The starting design is a nanobody that rests its three binding loops, CDR1, CDR2 and CDR3, against a helical face of polynucleotide kinase.

Target sequence: MEFLPDKFVVAVDFDGTITEEKAMSHKMTLRPDCKEVLTWLANRKDVVLVLWTCRTAESLYEAMKFLKQNDMLDLFAAVNDQLPEVKKKYHPKVARKVGADIYIDDRNLYMSTVDWKDIQKVLQKTFAKRMIQI

Starting nanobody: QVQLVESGGGLVQAGGSLRLSCAASGSIGSINEMGWYRQAPGKQRELVAAITNRGKTDYADSVKGRFTISRDNAKNTVYLQMNSLKPGDTAVYYCNLEMLYNDRLYDYWGQGTQVTVSS

Co-folded model of the target and the binder:
């Protein structure tokens, strides 16, 4: 089910997914190829990224500062929130779960390792299937 | 809506000292970082020093041991004590406040104050 009629929404976790450290660490190491692949996603006209992290308060500030310092913060249209268009579509009953067509998280059942080049290949196939659905 | 008021810049001889102040007013979130950036003509703006609301500091390598940042959270005011000034410290110094509000990151900048260090 599409959350938006003209956008593919991708929710992305932070710890262990964007970064190598799985805990909410003050040390944050960007995973290989993560910036390249997320930039590729965000540059598509039909894709919107949402950051969905367990970090709050000062811990969230540190993560967002890290993303800003890596020129990655602006890739995300929302942080721990529904997109405005999703809020409008489901108002007044908007769920707490961030609505997305796909969720990229190191804790996904079928993700044994986080390899951003492999993620890109899977998404390329997913996008090819959507174009065939005319 | 946040306003930053800078003071303390000016002309000083090499080896001298200056103290910069920046007072923040308005709706300031409790999770924030204040600091100073500088920009010399023809160069990009660079971090000089920053301090979080909890007192964690960060300094550019070029100023370590010479500059000290501090803040008064009750006044939302940040101070930069600049000792052993060198001609290479000549720049416009900008106060910055970065804060988290409703899971969004906001930046505010002062208008800048000139620091000129003569030989």

Residues are numbered sequentially along each chain, not by an antibody scheme. Every structure and effect on binding described here is a computed estimate, and none has been measured.

CDR3 supplies most of the contacts. Its Leu100 and Leu105 lie against a largely nonpolar patch that includes the target's Leu60, Tyr61, Met64 and Leu73, while Ile31 of CDR1 meets Tyr61 and its neighbors. The binder's Glu33, Glu98 and Asp107 form salt bridges with the target's Lys65, Lys68 or both, and Arg54 of CDR2 pairs with the target's Glu58. Each variant is built on the best design so far, called the working design, and compared with it.

Next to the working design, the L105H variant is predicted to bind far worse. Leu105 nestles among the target's Tyr61, Met64, Lys68 and Leu73. The variant has no reliable placement on the target, so its contacts are unknown, but a polar histidine ring is probably a poor substitute in such greasy surroundings.

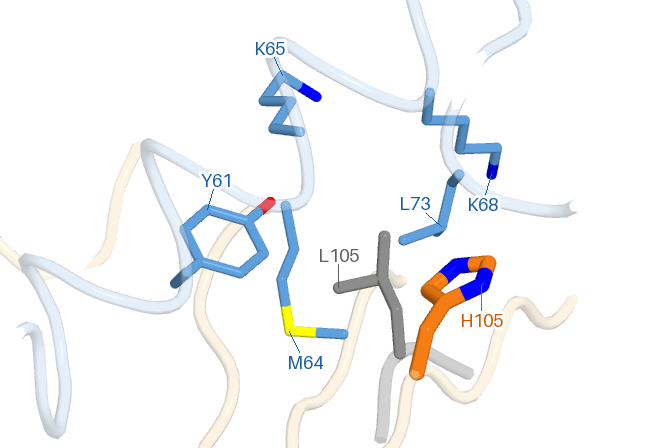
L105H overlaid on the earlier pose near the target's Tyr61, Met64 and Leu73, with the old side chain gray, the new one orange and target residues blue. Each close-up shows one of several predicted models, with close polar atoms joined by dashes; the description keeps to bonds found in a majority of the models.

For L100Y, the forecast is much weaker binding. Leu100 fits against the target's Ala57, Leu60, Tyr61 and Met64, and with tyrosine there the complex cannot be modelled with confidence. The longer, rigid side chain may simply not fit.

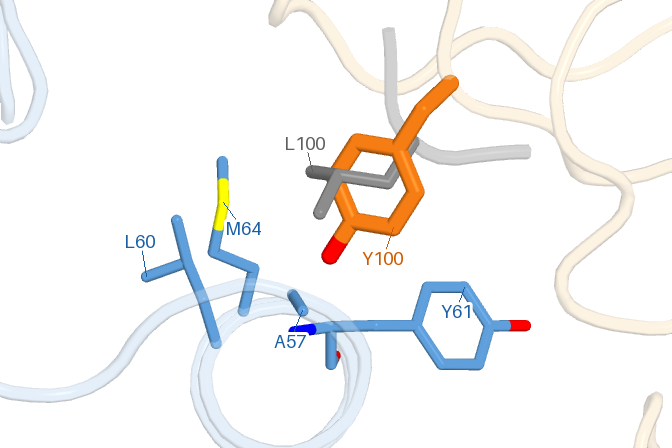
L100Y overlaid on the earlier pose near the target's Ala57, Leu60, Tyr61 and Met64.

With R104N in CDR3, the predicted association seems to deteriorate sharply. Arg104 only grazes the target's Met64, yet the variant finds no dependable binding position. The contacts do not explain this, though an effect on the loop's shape is possible.

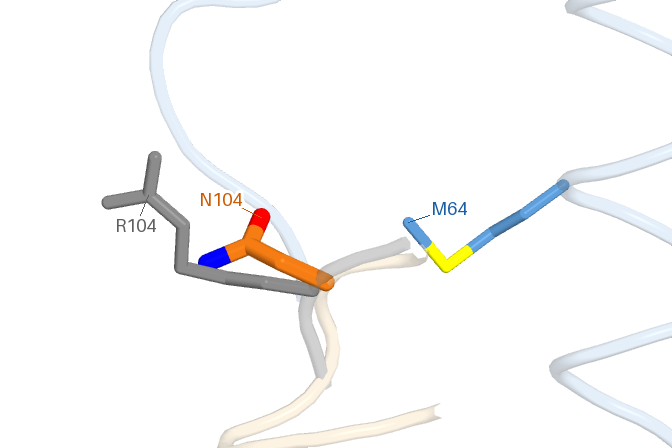
R104N overlaid on the earlier pose beside the target's Met64.

Following E98L, the binder is expected to hold the target more tightly. Glu98 hydrogen bonds to the target's Tyr61 and forms salt bridges with Lys65 and Lys68. Leucine gives up those bonds and rests against all three residues. A lysine has a long hydrocarbon stem below its charge, and covering those stems and the tyrosine ring may be worth more than ion pairs that require stripping water from a glutamate. E98L joins the working design.

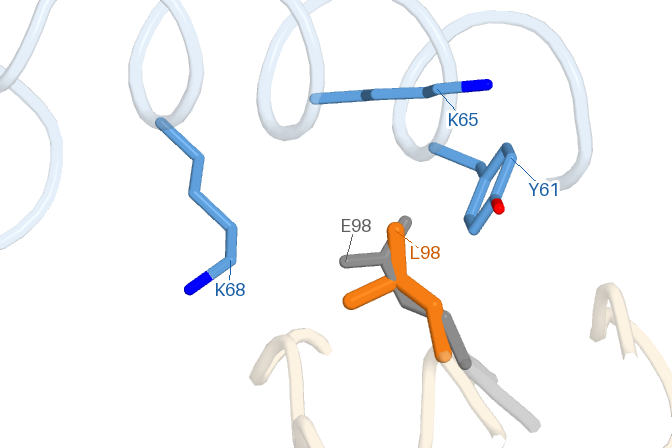
E98L with the target's Tyr61, Lys65 and Lys68.

Against this new working design, the variant combining L100Y, R104L and D107P is predicted to bind far worse. These CDR3 changes replace the leucine on the nonpolar patch, alter a residue that merely brushes the target and remove the acid paired with its Lys68. No convincing complex emerges. L100Y is a suspect from its earlier result, but the three effects cannot be separated.

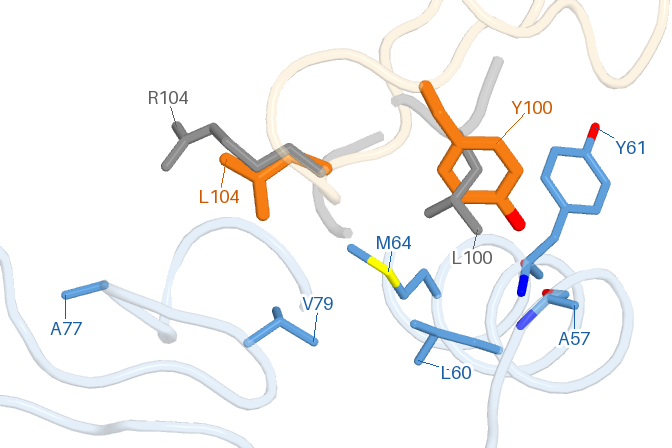
L100Y and R104L overlaid on the earlier pose near the target's Leu60, Tyr61, Met64 and Ala77.

The outlook for I31W, L98R and D107S together is much poorer binding. Ile31 ordinarily touches the target's Ala57, Glu58 and Tyr61, where tryptophan would need more room. Arginine at 98 would bring positive charge toward the target's two lysines, and serine at 107 cannot keep the salt bridge to Lys68. With no trustworthy placement, any of these could be responsible.

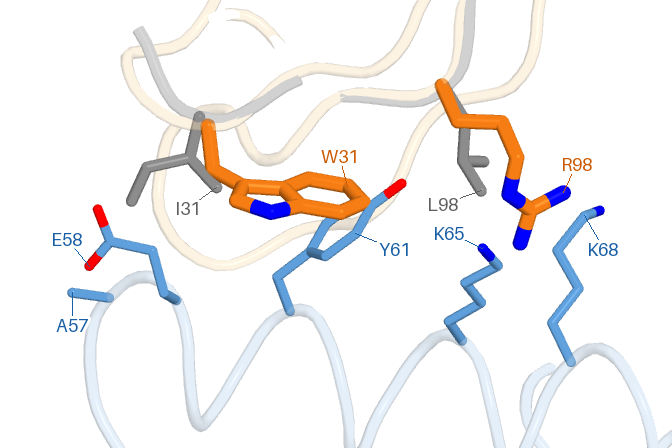
L98R and I31W overlaid on the earlier pose near the target's Glu58, Tyr61, Lys65 and Lys68.

With L105T, the modelled association seems to weaken greatly. The binder again has no settled position. Threonine is shorter and more polar than leucine, so it probably cannot cover the target's Tyr61, Met64 and Leu73. Like histidine, it suggests that this site needs a substantial nonpolar side chain.

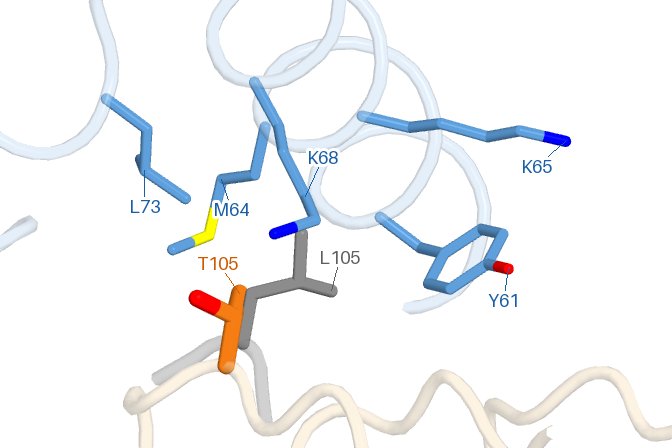
L105T overlaid on the earlier pose near the target's Tyr61, Met64 and Leu73.

Following E33K in CDR1, the binder is expected to bind far less tightly. Glu33 hydrogen bonds to the target's Tyr61 and pairs with Lys65. The variant yields no credible complex, plausibly because reversing the charge turns attraction to Lys65 into repulsion.

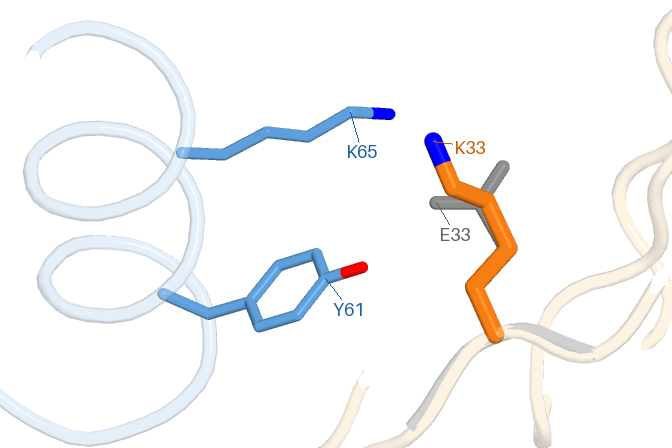
E33K overlaid on the earlier pose near the target's Tyr61 and Lys65.

Next to the working design, the D103N variant is predicted to bind better. Asp103, in CDR3, leans on the target's Leu60. Asparagine instead lies against Val79 and hydrogen bonds to the backbone of Val79 and Asn80 in a target loop. The two side chains are nearly the same size, but the neutral amide can donate hydrogen bonds as well as accept them, which likely lets it engage this backbone. D103N is carried forward.

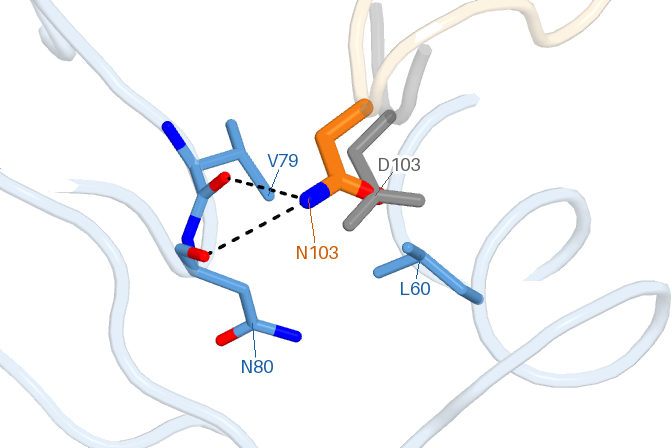
D103N with the target's Leu60, Val79 and Asn80.

For R54S, T57I and D107E together, the forecast is stronger binding. In CDR2, serine trades the salt bridge of Arg54 for a hydrogen bond to the same target residue, Glu58. The binder's position 57 has no lasting contact before or after. Glu107 keeps the salt bridge to the target's Lys68, though not the aspartate's close packing.

Two unchanged binder residues also gain contacts: Lys56 pairs with the target's Glu62, and Glu33 now presses against Tyr61. The binder may be settling a little differently, but no single change can take the credit. All three enter the working design.

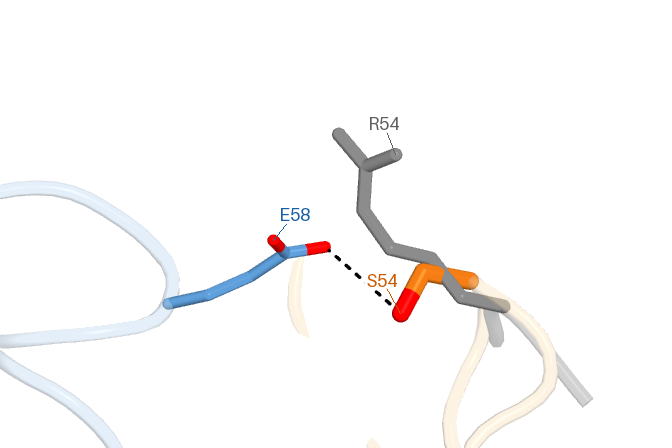
R54S beside the target's Glu58.

With L98I, the predicted association seems to hold. Isoleucine keeps leucine's contact with the target's Tyr61 but loses those with Lys65 and Lys68. This suggests that a nonpolar group against the ring matters more than covering the lysine stems. With no clear gain, Leu98 stays.

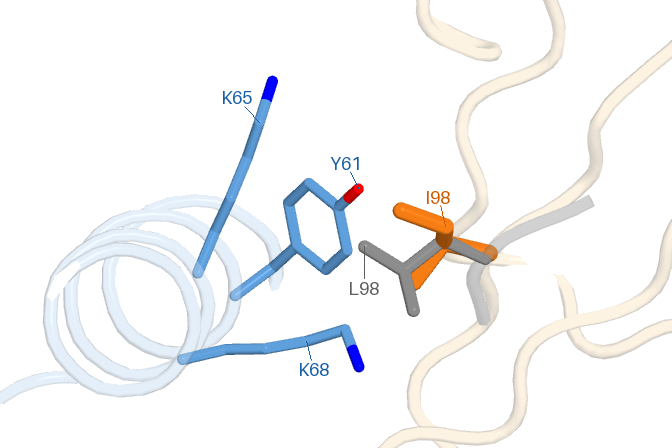
L98I with the target's Tyr61, Lys65 and Lys68.

Following S54I, the binder is expected to bind less tightly. The serine's hydrogen bond to the target's Glu58 disappears, and isoleucine makes no consistent contact in return. A purely nonpolar side chain probably has little to offer beside that carboxylate.

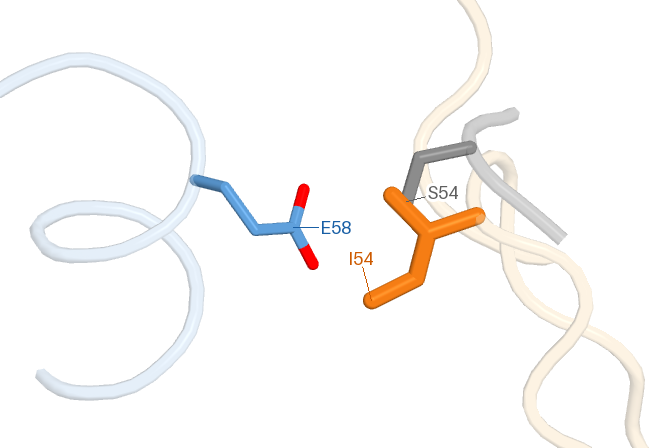
S54I beside the target's Glu58.

Compared with the working design, the S54T variant is predicted to bind about equally well. Threonine retains a hydroxyl but only skims the target's Glu58, so the serine's hydrogen bond appears dispensable. Ser54 remains.

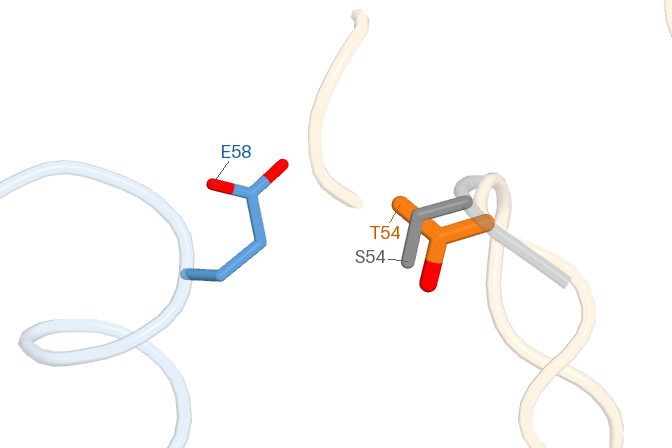
S54T beside the target's Glu58.

For S54N, the forecast is much the same binding. Asparagine also trades the hydrogen bond for a glancing touch on the target's Glu58. Taken together, these variants suggest that a small polar residue matters more here than any particular bond. The working design keeps serine.

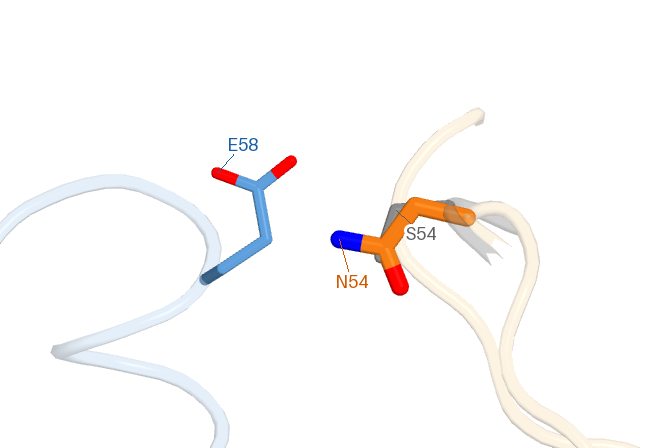
S54N beside the target's Glu58.

With N103G, the modelled association seems to deteriorate. Glycine loses the hydrogen bonds to the target's Val79 and Asn80 backbone and makes only faint contact with Met64 and Val79. The binder's Ser54 also lets go of Glu58. This supports the idea that asparagine contributes through its amide, beyond removing a charge, although glycine may also loosen the loop.

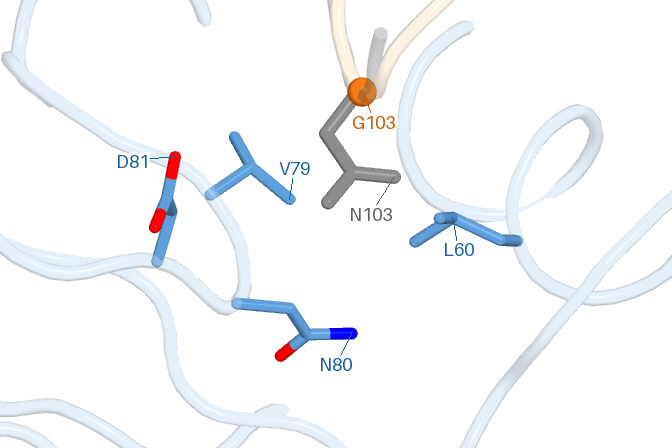
N103G with the target's Leu60, Val79, Asn80 and Asp81.

Following L98E, the binder is expected to bind far less tightly. Glutamate regains its hydrogen bond to the target's Tyr61 and both lysine salt bridges. In CDR1, however, Ile31 comes away from the target's Ala57 and Tyr61, while Asn32 picks up contacts with Glu58 and Tyr61. Ser54 loses its hydrogen bond as well. The ion pairs seem to come at the cost of the surrounding fit, and leucine is now favored over glutamate in two different backgrounds.

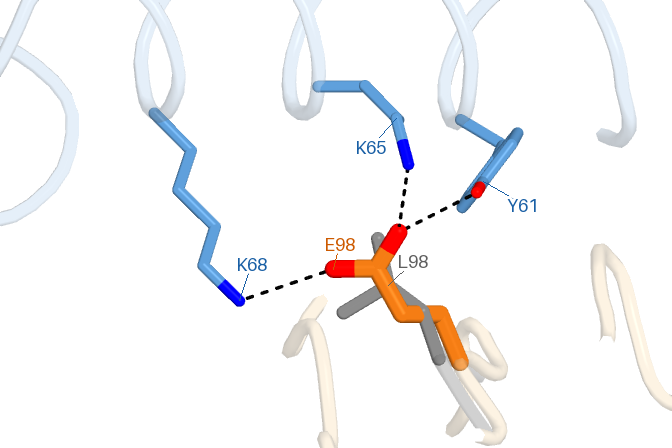
L98E with the target's Tyr61, Lys65 and Lys68.

Next to the working design, the L105F variant is predicted to bind worse. Phenylalanine keeps leucine's contacts with the target's Tyr61, Met64 and Leu73 and adds Lys65 and Lys68. Meanwhile, the binder's Leu98 separates from Lys68, Asn103 stops packing against Val79, and Ser54 loses its bond to Glu58. The larger ring probably displaces its neighbors, so reaching more of the target does not give a better fit.

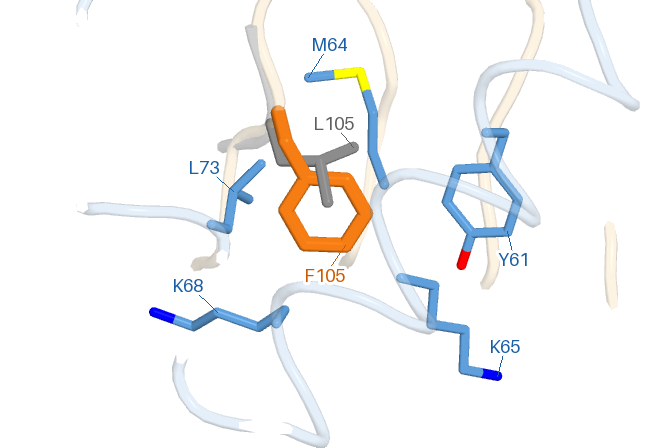
L105F with the target's Tyr61, Met64, Lys65, Lys68 and Leu73.

For I31V, L100E and R104Y together, the forecast is much weaker binding. Val31 preserves the contacts with the target's Ala57 and Tyr61, and Tyr104 brushes Met64 as arginine does. Glu100 keeps Met64 but loses Leu60 and Tyr61. A charge on the nonpolar patch is the likeliest cause, though it is not tested alone, and the earlier R104N result shows that a light contact does not make a position safe to change.

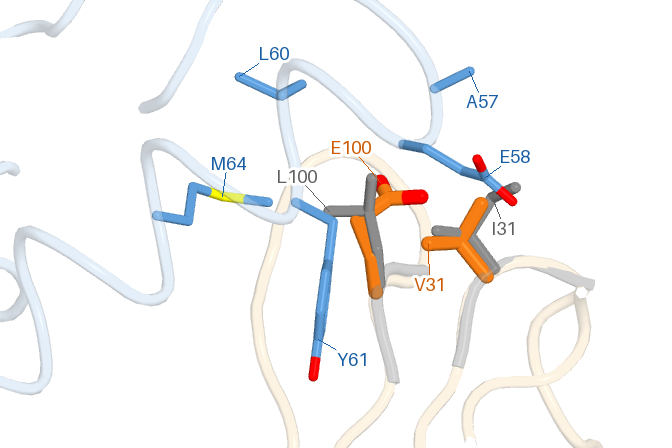
I31V and L100E with the target's Ala57, Leu60, Tyr61 and Met64.

The best design overall carries R54S, T57I, E98L, D103N and D107E. It is predicted to bind far better than the starting nanobody, and its interface is modelled with confidence.

Final nanobody: QVQLVESGGGLVQAGGSLRLSCAASGSIGSINEMGWYRQAPGKQRELVAAITNSGKIDYADSVKGRFTISRDNAKNTVYLQMNSLKPGDTAVYYCNLLMLYNNRLYEYWGQGTQVTVSS

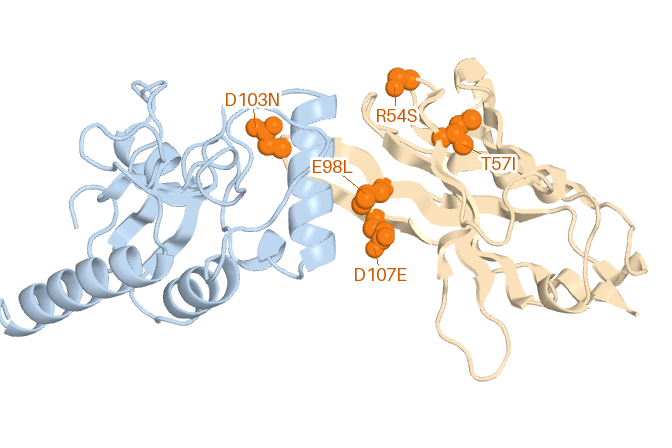
The whole final complex, with the target pale blue, the binder pale orange and side chains that differ from the start as orange spheres.

Against this target, the predictions favor a nonpolar core centered on its Tyr61 and Met64. The binder supplies this with leucine at 100 and 105, leucine or isoleucine at 98, and Ile31 alongside. Around the core, they favor Glu33 facing the target's Tyr61 and Lys65, Asn103 against the backbone of Val79 and Asn80, and a small polar residue at 54 near Glu58. The best design also pairs its Lys56 with the target's Glu62 and its Glu107 with Lys68, though neither pair is tested alone.

The predictions argue against aromatic or polar replacements for the binder's Leu100 and Leu105, glutamate at 98, lysine at 33, isoleucine at 54 and glycine at 103. Arg104 is best left in place, although its contacts do not reveal why.